# Mutating a helical minibinder against a Flavobacteriales phosphoglycerate mutase

An arginine on a loop of phosphoglycerate mutase from Flavobacteriales was the landmark of this site, lying within reach of two helices of a 73-residue minibinder. The rest of the site was mostly loop too, with other basic residues, a tyrosine and a cluster of aspartates. Nothing was measured here: all structures and effects on binding came from computational prediction.

Target sequence: MKKFLLLFVFAFAFLTSCTSNETTTYYLIRHAEKDRTNGTNRNPNLNKKGQERAKKWADHFKNIHLDAIYSTNYNRTLQTATPTAESKNLEIIKYNPRKMYDSIFQQETKGKTVLVVGHSNTTPAFVNKILGEKKYKDIDDNDNASLYTVTITGDKKNCNIIKVD

Starting binder: MSLEEEMVEVLESAESMHEFDNLLDNAEDSLIFYIEEVLELNGEDPEIEARLDRMYQRIMARLYRLRDERRRQ

The binder's second helix supplied most of the initial contacts, and its third helix met that arginine, target Arg42. Each design carried one new mutation and was compared with the reference, meaning the best design up to that point. The starting binder was the first reference.

## 1. Asp25Phe

Binder Asp25, on the second helix, formed a salt bridge with target Lys34 and lay near the like-charged target Asp141. With phenylalanine there, predicted binding was greatly reduced, and the mutation was dropped.

The model could not place the variant reliably, so there were no new contacts to interpret. Losing the salt bridge and pushing a hydrophobic ring among charged groups probably outweighed any relief from repulsion.

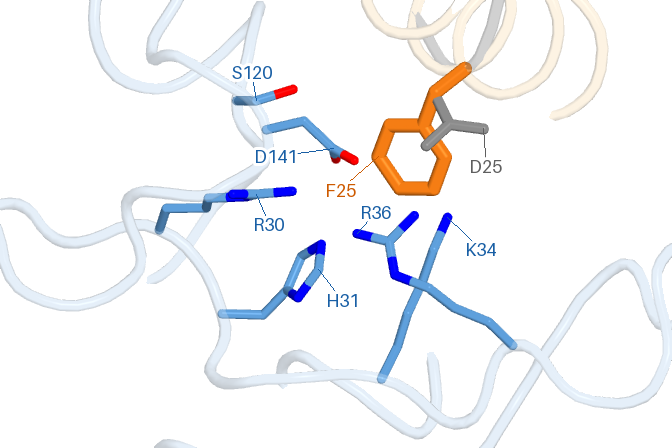
Asp25Phe laid onto the reference pose near target Arg30, Lys34, Ser120 and Asp141, with the old side chain gray, the new one orange and target residues blue. Each close-up shows one of several predicted models, with close polar atoms joined by dashes; the description keeps to bonds found in a majority of the models.

## 2. Ile35Tyr

Ile35, further along the same binder helix, only grazed target Arg42. The tyrosine version ranked worse and was not kept.

Tyr35 did lie against Arg42 and hydrogen-bond to it, and binder Asn22 and Asp25 gained contacts. However, binder Tyr34 lost touch with target Arg98, and binder Glu37 lost its hydrogen bond to target Asn96. The larger ring may have shifted the helix, though these exchanges did not clearly explain the result.

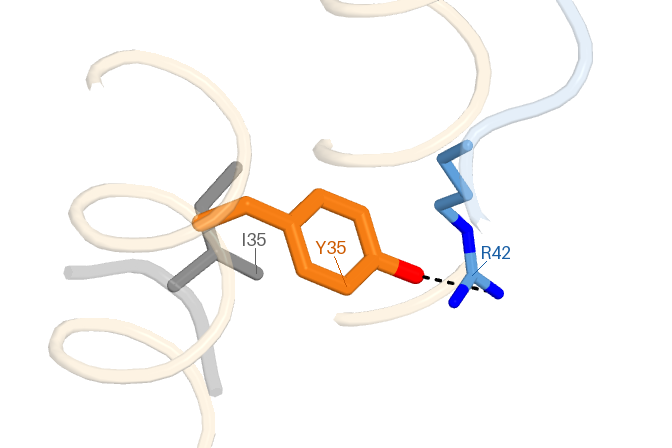
Ile35Tyr beside target Arg42.

## 3. His18Ser

Near the start of the second helix, binder His18 hydrogen-bonded to target Asp140. Changing it to serine was predicted to be harmful, so the histidine stayed.

Ser18 made no lasting contact, although binder Asn22 now touched Asp140 and binder Asp25 paired with target Arg30. Serine may have been too short here, or its weak preference for helices may have mattered. This design alone could not show that the lost bond was responsible.

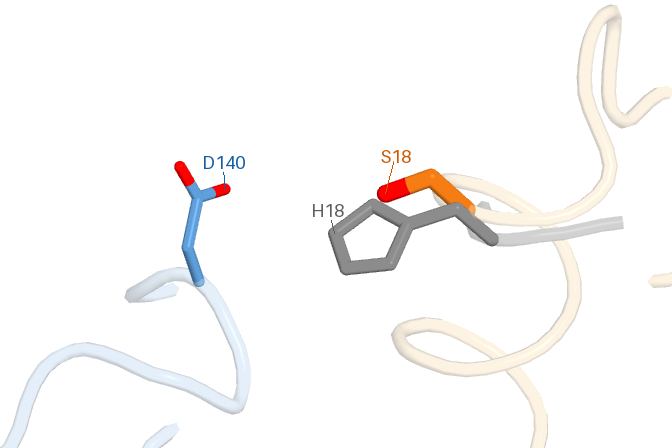
His18Ser beside target Asp140.

## 4. Glu36Asp

Binder Glu36, late in the second helix, rested against target Tyr74. Shortening it to aspartate was expected to enhance affinity, and this design became the reference.

Asp36 kept the contact and added a hydrogen bond to Tyr74, probably because the shorter side chain held the carboxylate at a more suitable distance. Elsewhere, binder Asp25 gained a salt bridge with target Arg30 and touched target Asp141, while binder Ile35 settled against target Arg42. The contacts from binder Tyr34 to target Arg98 and from binder Glu37 to target Asn96 disappeared, which suggested that neither was essential.

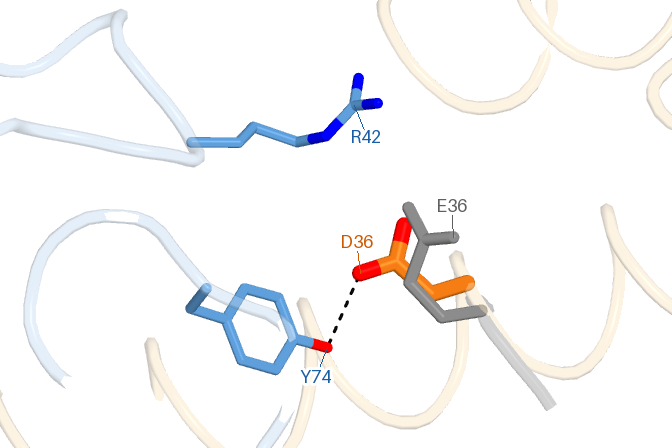
Glu36Asp with target Arg42 and Tyr74.

## 5. Asp36Leu

The binder's newly installed Asp36, touching and hydrogen-bonding to target Tyr74, was next replaced by leucine. The modelled interface deteriorated severely, and aspartate was retained.

No trustworthy binding arrangement emerged. Leucine resembles aspartate in shape but has no charge and cannot hydrogen-bond through its side chain. Since both acids had given a docked complex, this spot near Tyr74 and target Arg42 seemed to need a polar, probably negative, group.

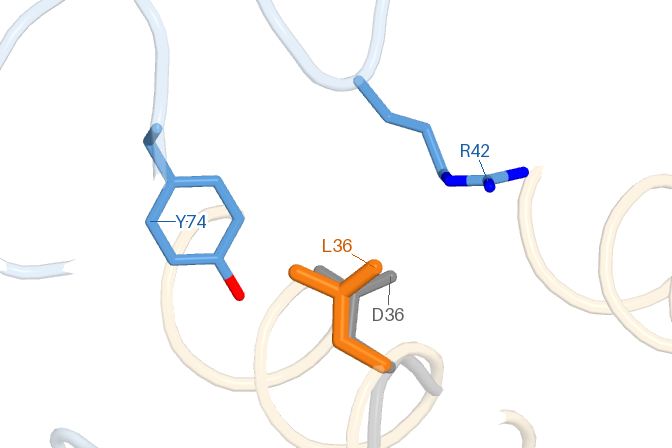
Asp36Leu superimposed on the reference pose, with target Arg42 and Tyr74.

## 6. Asn26Phe

In the middle of the second helix, binder Asn26 hydrogen-bonded to target Ser120 and Asp138 and leaned on target Asn121. Phenylalanine at this position was expected to reduce affinity and was rejected.

The ring kept only the contact with Asn121, and neighbouring binder Ser30 lost its hydrogen bond to that residue. A bulky nonpolar group likely crowded this polar patch while offering it no hydrogen-bonding partner.

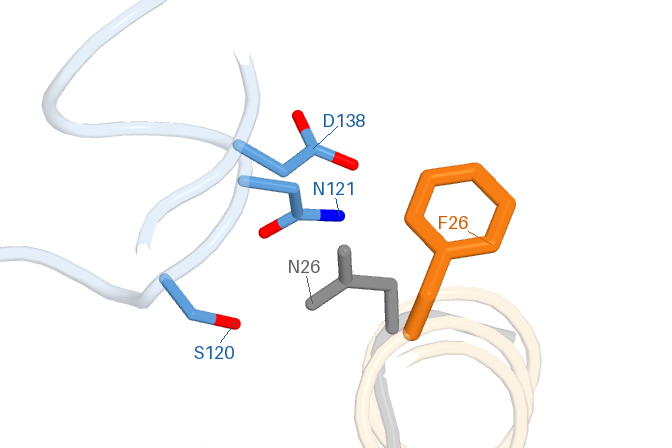
Asn26Phe with target Ser120, Asn121 and Asp138.

## 7. Asp29Asn

One helical turn on, binder Asp29 formed a salt bridge with target Arg76. Swapping the acid for its amide improved predicted binding, and Asn29 joined Asp36 in the reference.

Asn29 hydrogen-bonded to target Arg76, Ser120 and Asn121, and also nestled against Asn121. Binder Asp36 gained a salt bridge with target Arg42. In exchange, binder Asn26 let go of Ser120 and Asn121, and binder Ser30 lost its bond to Asn121. An amide can both donate and accept hydrogen bonds and is cheaper to remove from water than a carboxylate, which may have been worth more here than the original ion pair.

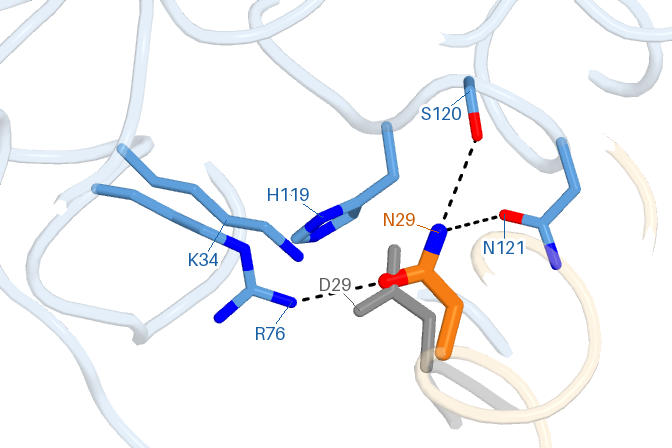
Asp29Asn among target Lys34, Arg76, His119, Ser120 and Asn121.

## 8. Glu37Gln

Binder Glu37, toward the end of the second helix, lay along target Arg98 and formed a salt bridge with it. Glutamine left predicted binding essentially unchanged, and the reference kept its glutamate.

Gln37 still lay along Arg98, with a hydrogen bond replacing the salt bridge. A neutral partner of the same length was apparently enough.

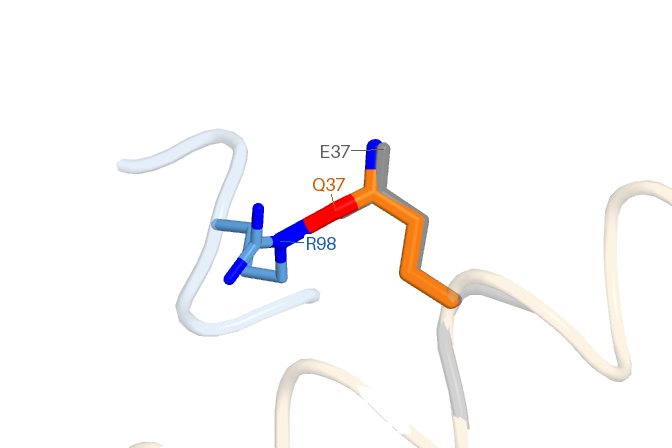
Glu37Gln beside target Arg98.

## 9. Glu37Lys

The same binder Glu37, paired with target Arg98, was then given the opposite charge. This design ranked worse and was set aside.

Lys37 touched Arg98 without bonding to it, and binder Phe33 lost its own contact with that arginine. Because glutamine had been tolerated, the likely problem was placing a positive group beside another, more than removing the negative charge.

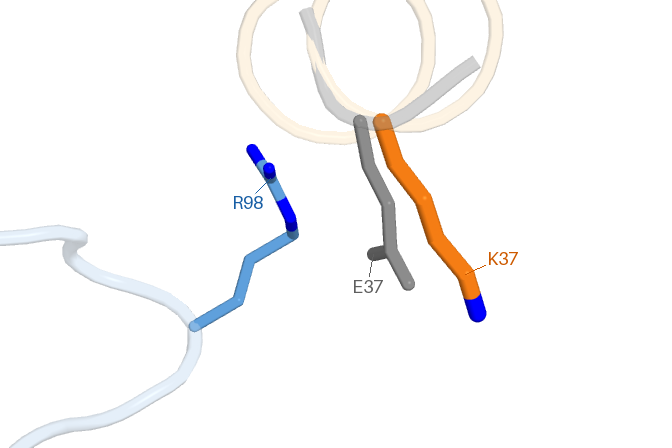
Glu37Lys beside target Arg98.

## 10. Ile32Ala

Binder Ile32, on the second helix, sat against target Arg42 and Tyr74. When it was trimmed to alanine, the modelled interface improved. Ala32 was carried forward alongside Asn29 and Asp36.

Alanine touched only Arg42, but contacts appeared elsewhere: binder Asn26 with target Asn121, binder Asn29 with target His119, and binder Met60 with target Thr40. The branched isoleucine may have acted as a spacer whose removal let both helices settle closer.

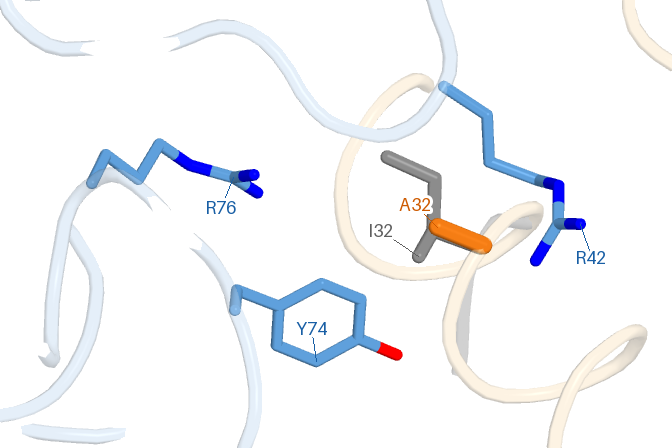
Ile32Ala with target Arg42, Tyr74 and Arg76.

## 11. Asp25Ile

By now binder Asp25 formed salt bridges with target Arg30 and Lys34, hydrogen-bonded to target Ser120 and touched the like-charged target Asp141. Isoleucine here was predicted to be very harmful and was discarded.

As with phenylalanine, the model found no dependable way to dock the binder. The same result with an aliphatic and an aromatic replacement suggested that the carboxylate's network was central, despite the acid next to it.

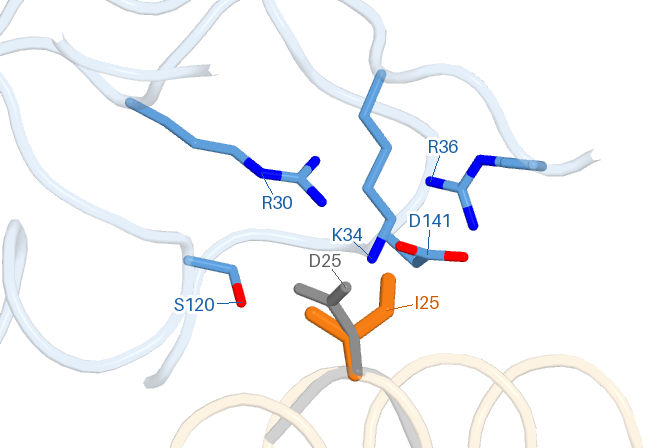
Asp25Ile laid onto the reference pose among target Arg30, Lys34, Arg36, Ser120 and Asp141.

## 12. Tyr64Leu

On the binder's third helix, Tyr64 rested on target Gly39. Leucine ranked about the same, so the reference did not change.

Leu64 reached the same glycine. This simple surface contact seemed to require neither an aromatic ring nor a hydroxyl.

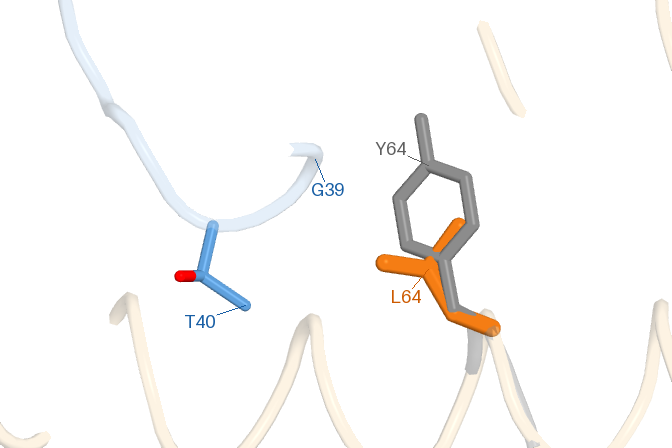
Tyr64Leu near target Gly39 and Thr40.

## 13. Asn22Thr

Binder Asn22, early in the second helix, touched and hydrogen-bonded to target Asp140 and also bonded to the backbone of target Asp141. Threonine was predicted to be harmless but offered no advantage, and it was not adopted.

Thr22 kept only the backbone bond. Binder Asp21 came up against the like-charged Asp141, binder Ser30 regained its bond to target Asn121, and binder Asn29 lost its bond to target Ser120. These shifts may have roughly cancelled, or the link to Asp140 may have contributed little.

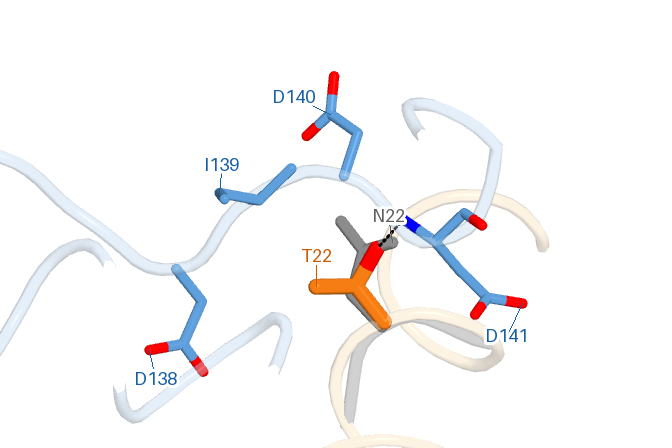
Asn22Thr along target Asp138, Ile139, Asp140 and Asp141.

## 14. Met60Tyr

Binder Met60, on the third helix, lay against target Thr40. Predicted binding was sharply reduced with tyrosine, and methionine remained.

Tyr60 instead contacted target Gly39 and hydrogen-bonded to its backbone, while binder Tyr64 lost its contact with that glycine. Binder Ser30 regained its bond to target Asn121. The rigid ring perhaps fitted the loop less well than flexible methionine, but these modest changes did not account for so large a drop.

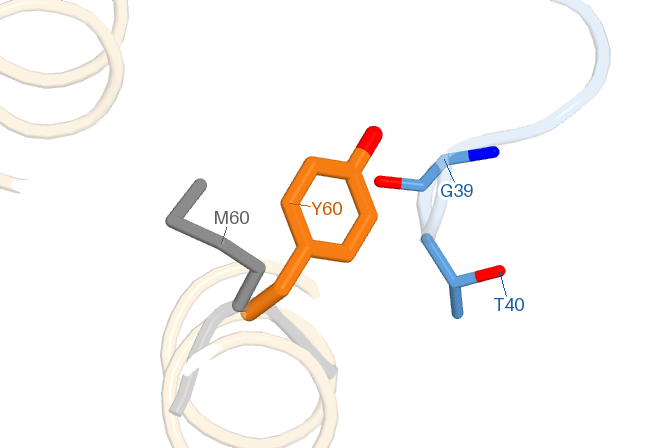
Met60Tyr near target Gly39 and Thr40.

## 15. Asn26Ser

In the current reference, binder Asn26 touched target Asn121 and hydrogen-bonded to target Asp138. Serine was expected to leave affinity about where it was, and asparagine was kept.

Ser26 gave up Asp138 but hydrogen-bonded to Asn121, as did binder Ser30. Taken with the phenylalanine result, this suggested that being small and polar mattered more here than any particular bond.

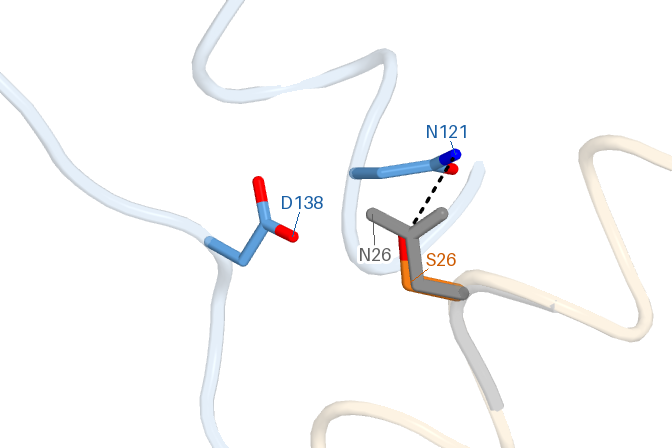
Asn26Ser with target Asn121 and Asp138.

## 16. Ala61Arg

Ala61, on the binder's third helix, was only in marginal contact with target Thr40. With arginine, the modelled interface neither improved nor deteriorated appreciably, so the mutation was left out.

Arg61 also just brushed Thr40. The long side chain probably had room to point into solvent.

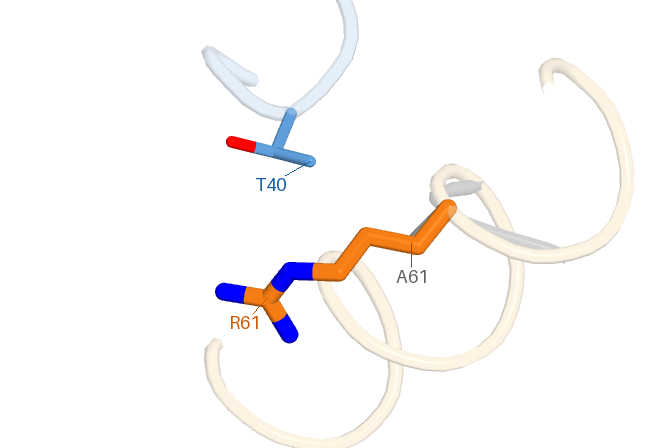
Ala61Arg near target Thr40.

## 17. His18Glu

Binder His18, now both touching and hydrogen-bonding to target Asp140, was changed to glutamate. The design ranked level with the reference, which stayed in place.

Glu18 lost those contacts and put a negative charge near Asp140, so the histidine's bond was apparently dispensable in this background. Glutamate suits helices better than serine does, which might explain their different outcomes, but the two were also tested on different references.

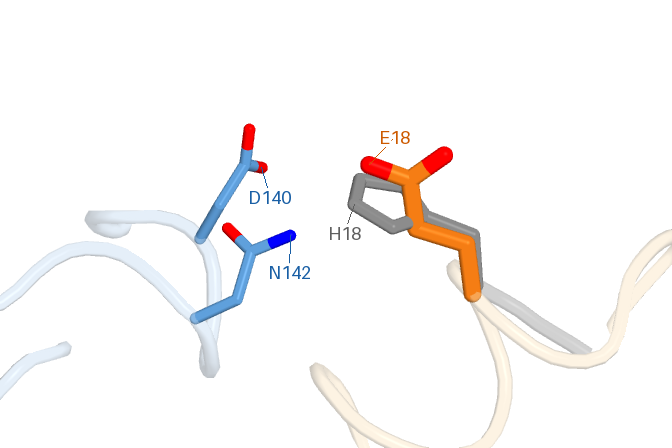
His18Glu with target Asp140 and Asn142.

## 18. Ala32Gly

Binder Ala32, in contact with target Arg42, was cut back to glycine. Predicted binding was effectively unchanged, and alanine stayed.

Gly32 only skimmed Arg42 and target Tyr74. This fitted the idea that the earlier gain came from removing isoleucine's bulk, with little owed to alanine's methyl group.

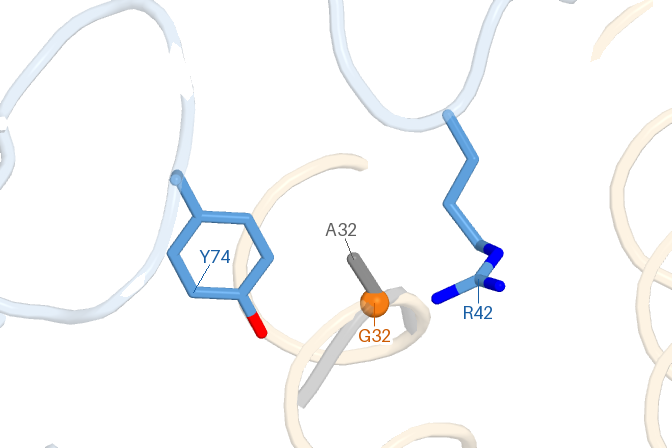
Ala32Gly with target Arg42 and Tyr74.

## The resulting binder

The best overall was design 10, combining Glu36Asp, Asp29Asn and Ile32Ala. It ranked far better than the starting binder, and its interface was predicted with confidence.

Final binder: MSLEEEMVEVLESAESMHEFDNLLDNAENSLAFYIDEVLELNGEDPEIEARLDRMYQRIMARLYRLRDERRRQ

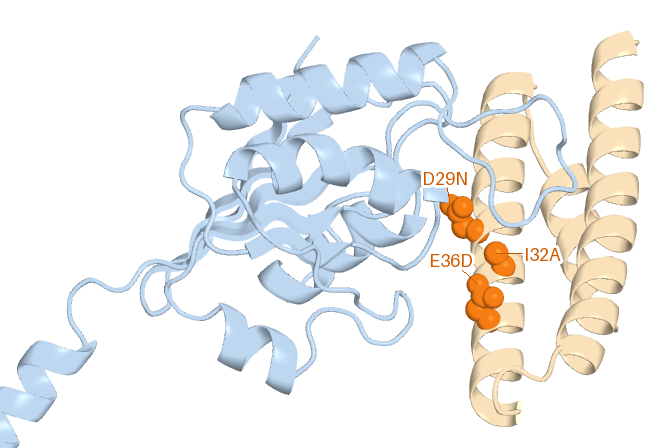
The whole final complex, with the target pale blue, the binder pale orange and the side chains that differ from the start as orange spheres.

## What this target wants

The predictions favored a close-fitting, largely polar face on the binder's second helix. Aspartate suited binder position 25, facing target Arg30, Lys34 and Ser120, and position 36, facing target Arg42 and Tyr74. Asparagine was preferred at 29 for bonding to target Arg76, Ser120 and Asn121. The models also favored alanine or glycine at 32, a small polar residue at 26, and glutamate or glutamine at 37 beside target Arg98.

Binder Phe33 contacted target Tyr74, Pro97, Arg98, His119 and Thr122, while binder Glu49 and Asp53 formed salt bridges with target Arg42. None of these binder residues was mutated, so their importance remained an inference. Binder positions 22, 61 and 64 tolerated the substitutions tried, and 18 accepted glutamate but not serine.

Above all, the predictions argued against hydrophobic replacements at binder positions 25 and 36 and against tyrosine in place of Met60. They also disfavored phenylalanine at 26, tyrosine at 35 and lysine at 37. Every modelled gain came from keeping a side chain the same size or making it smaller.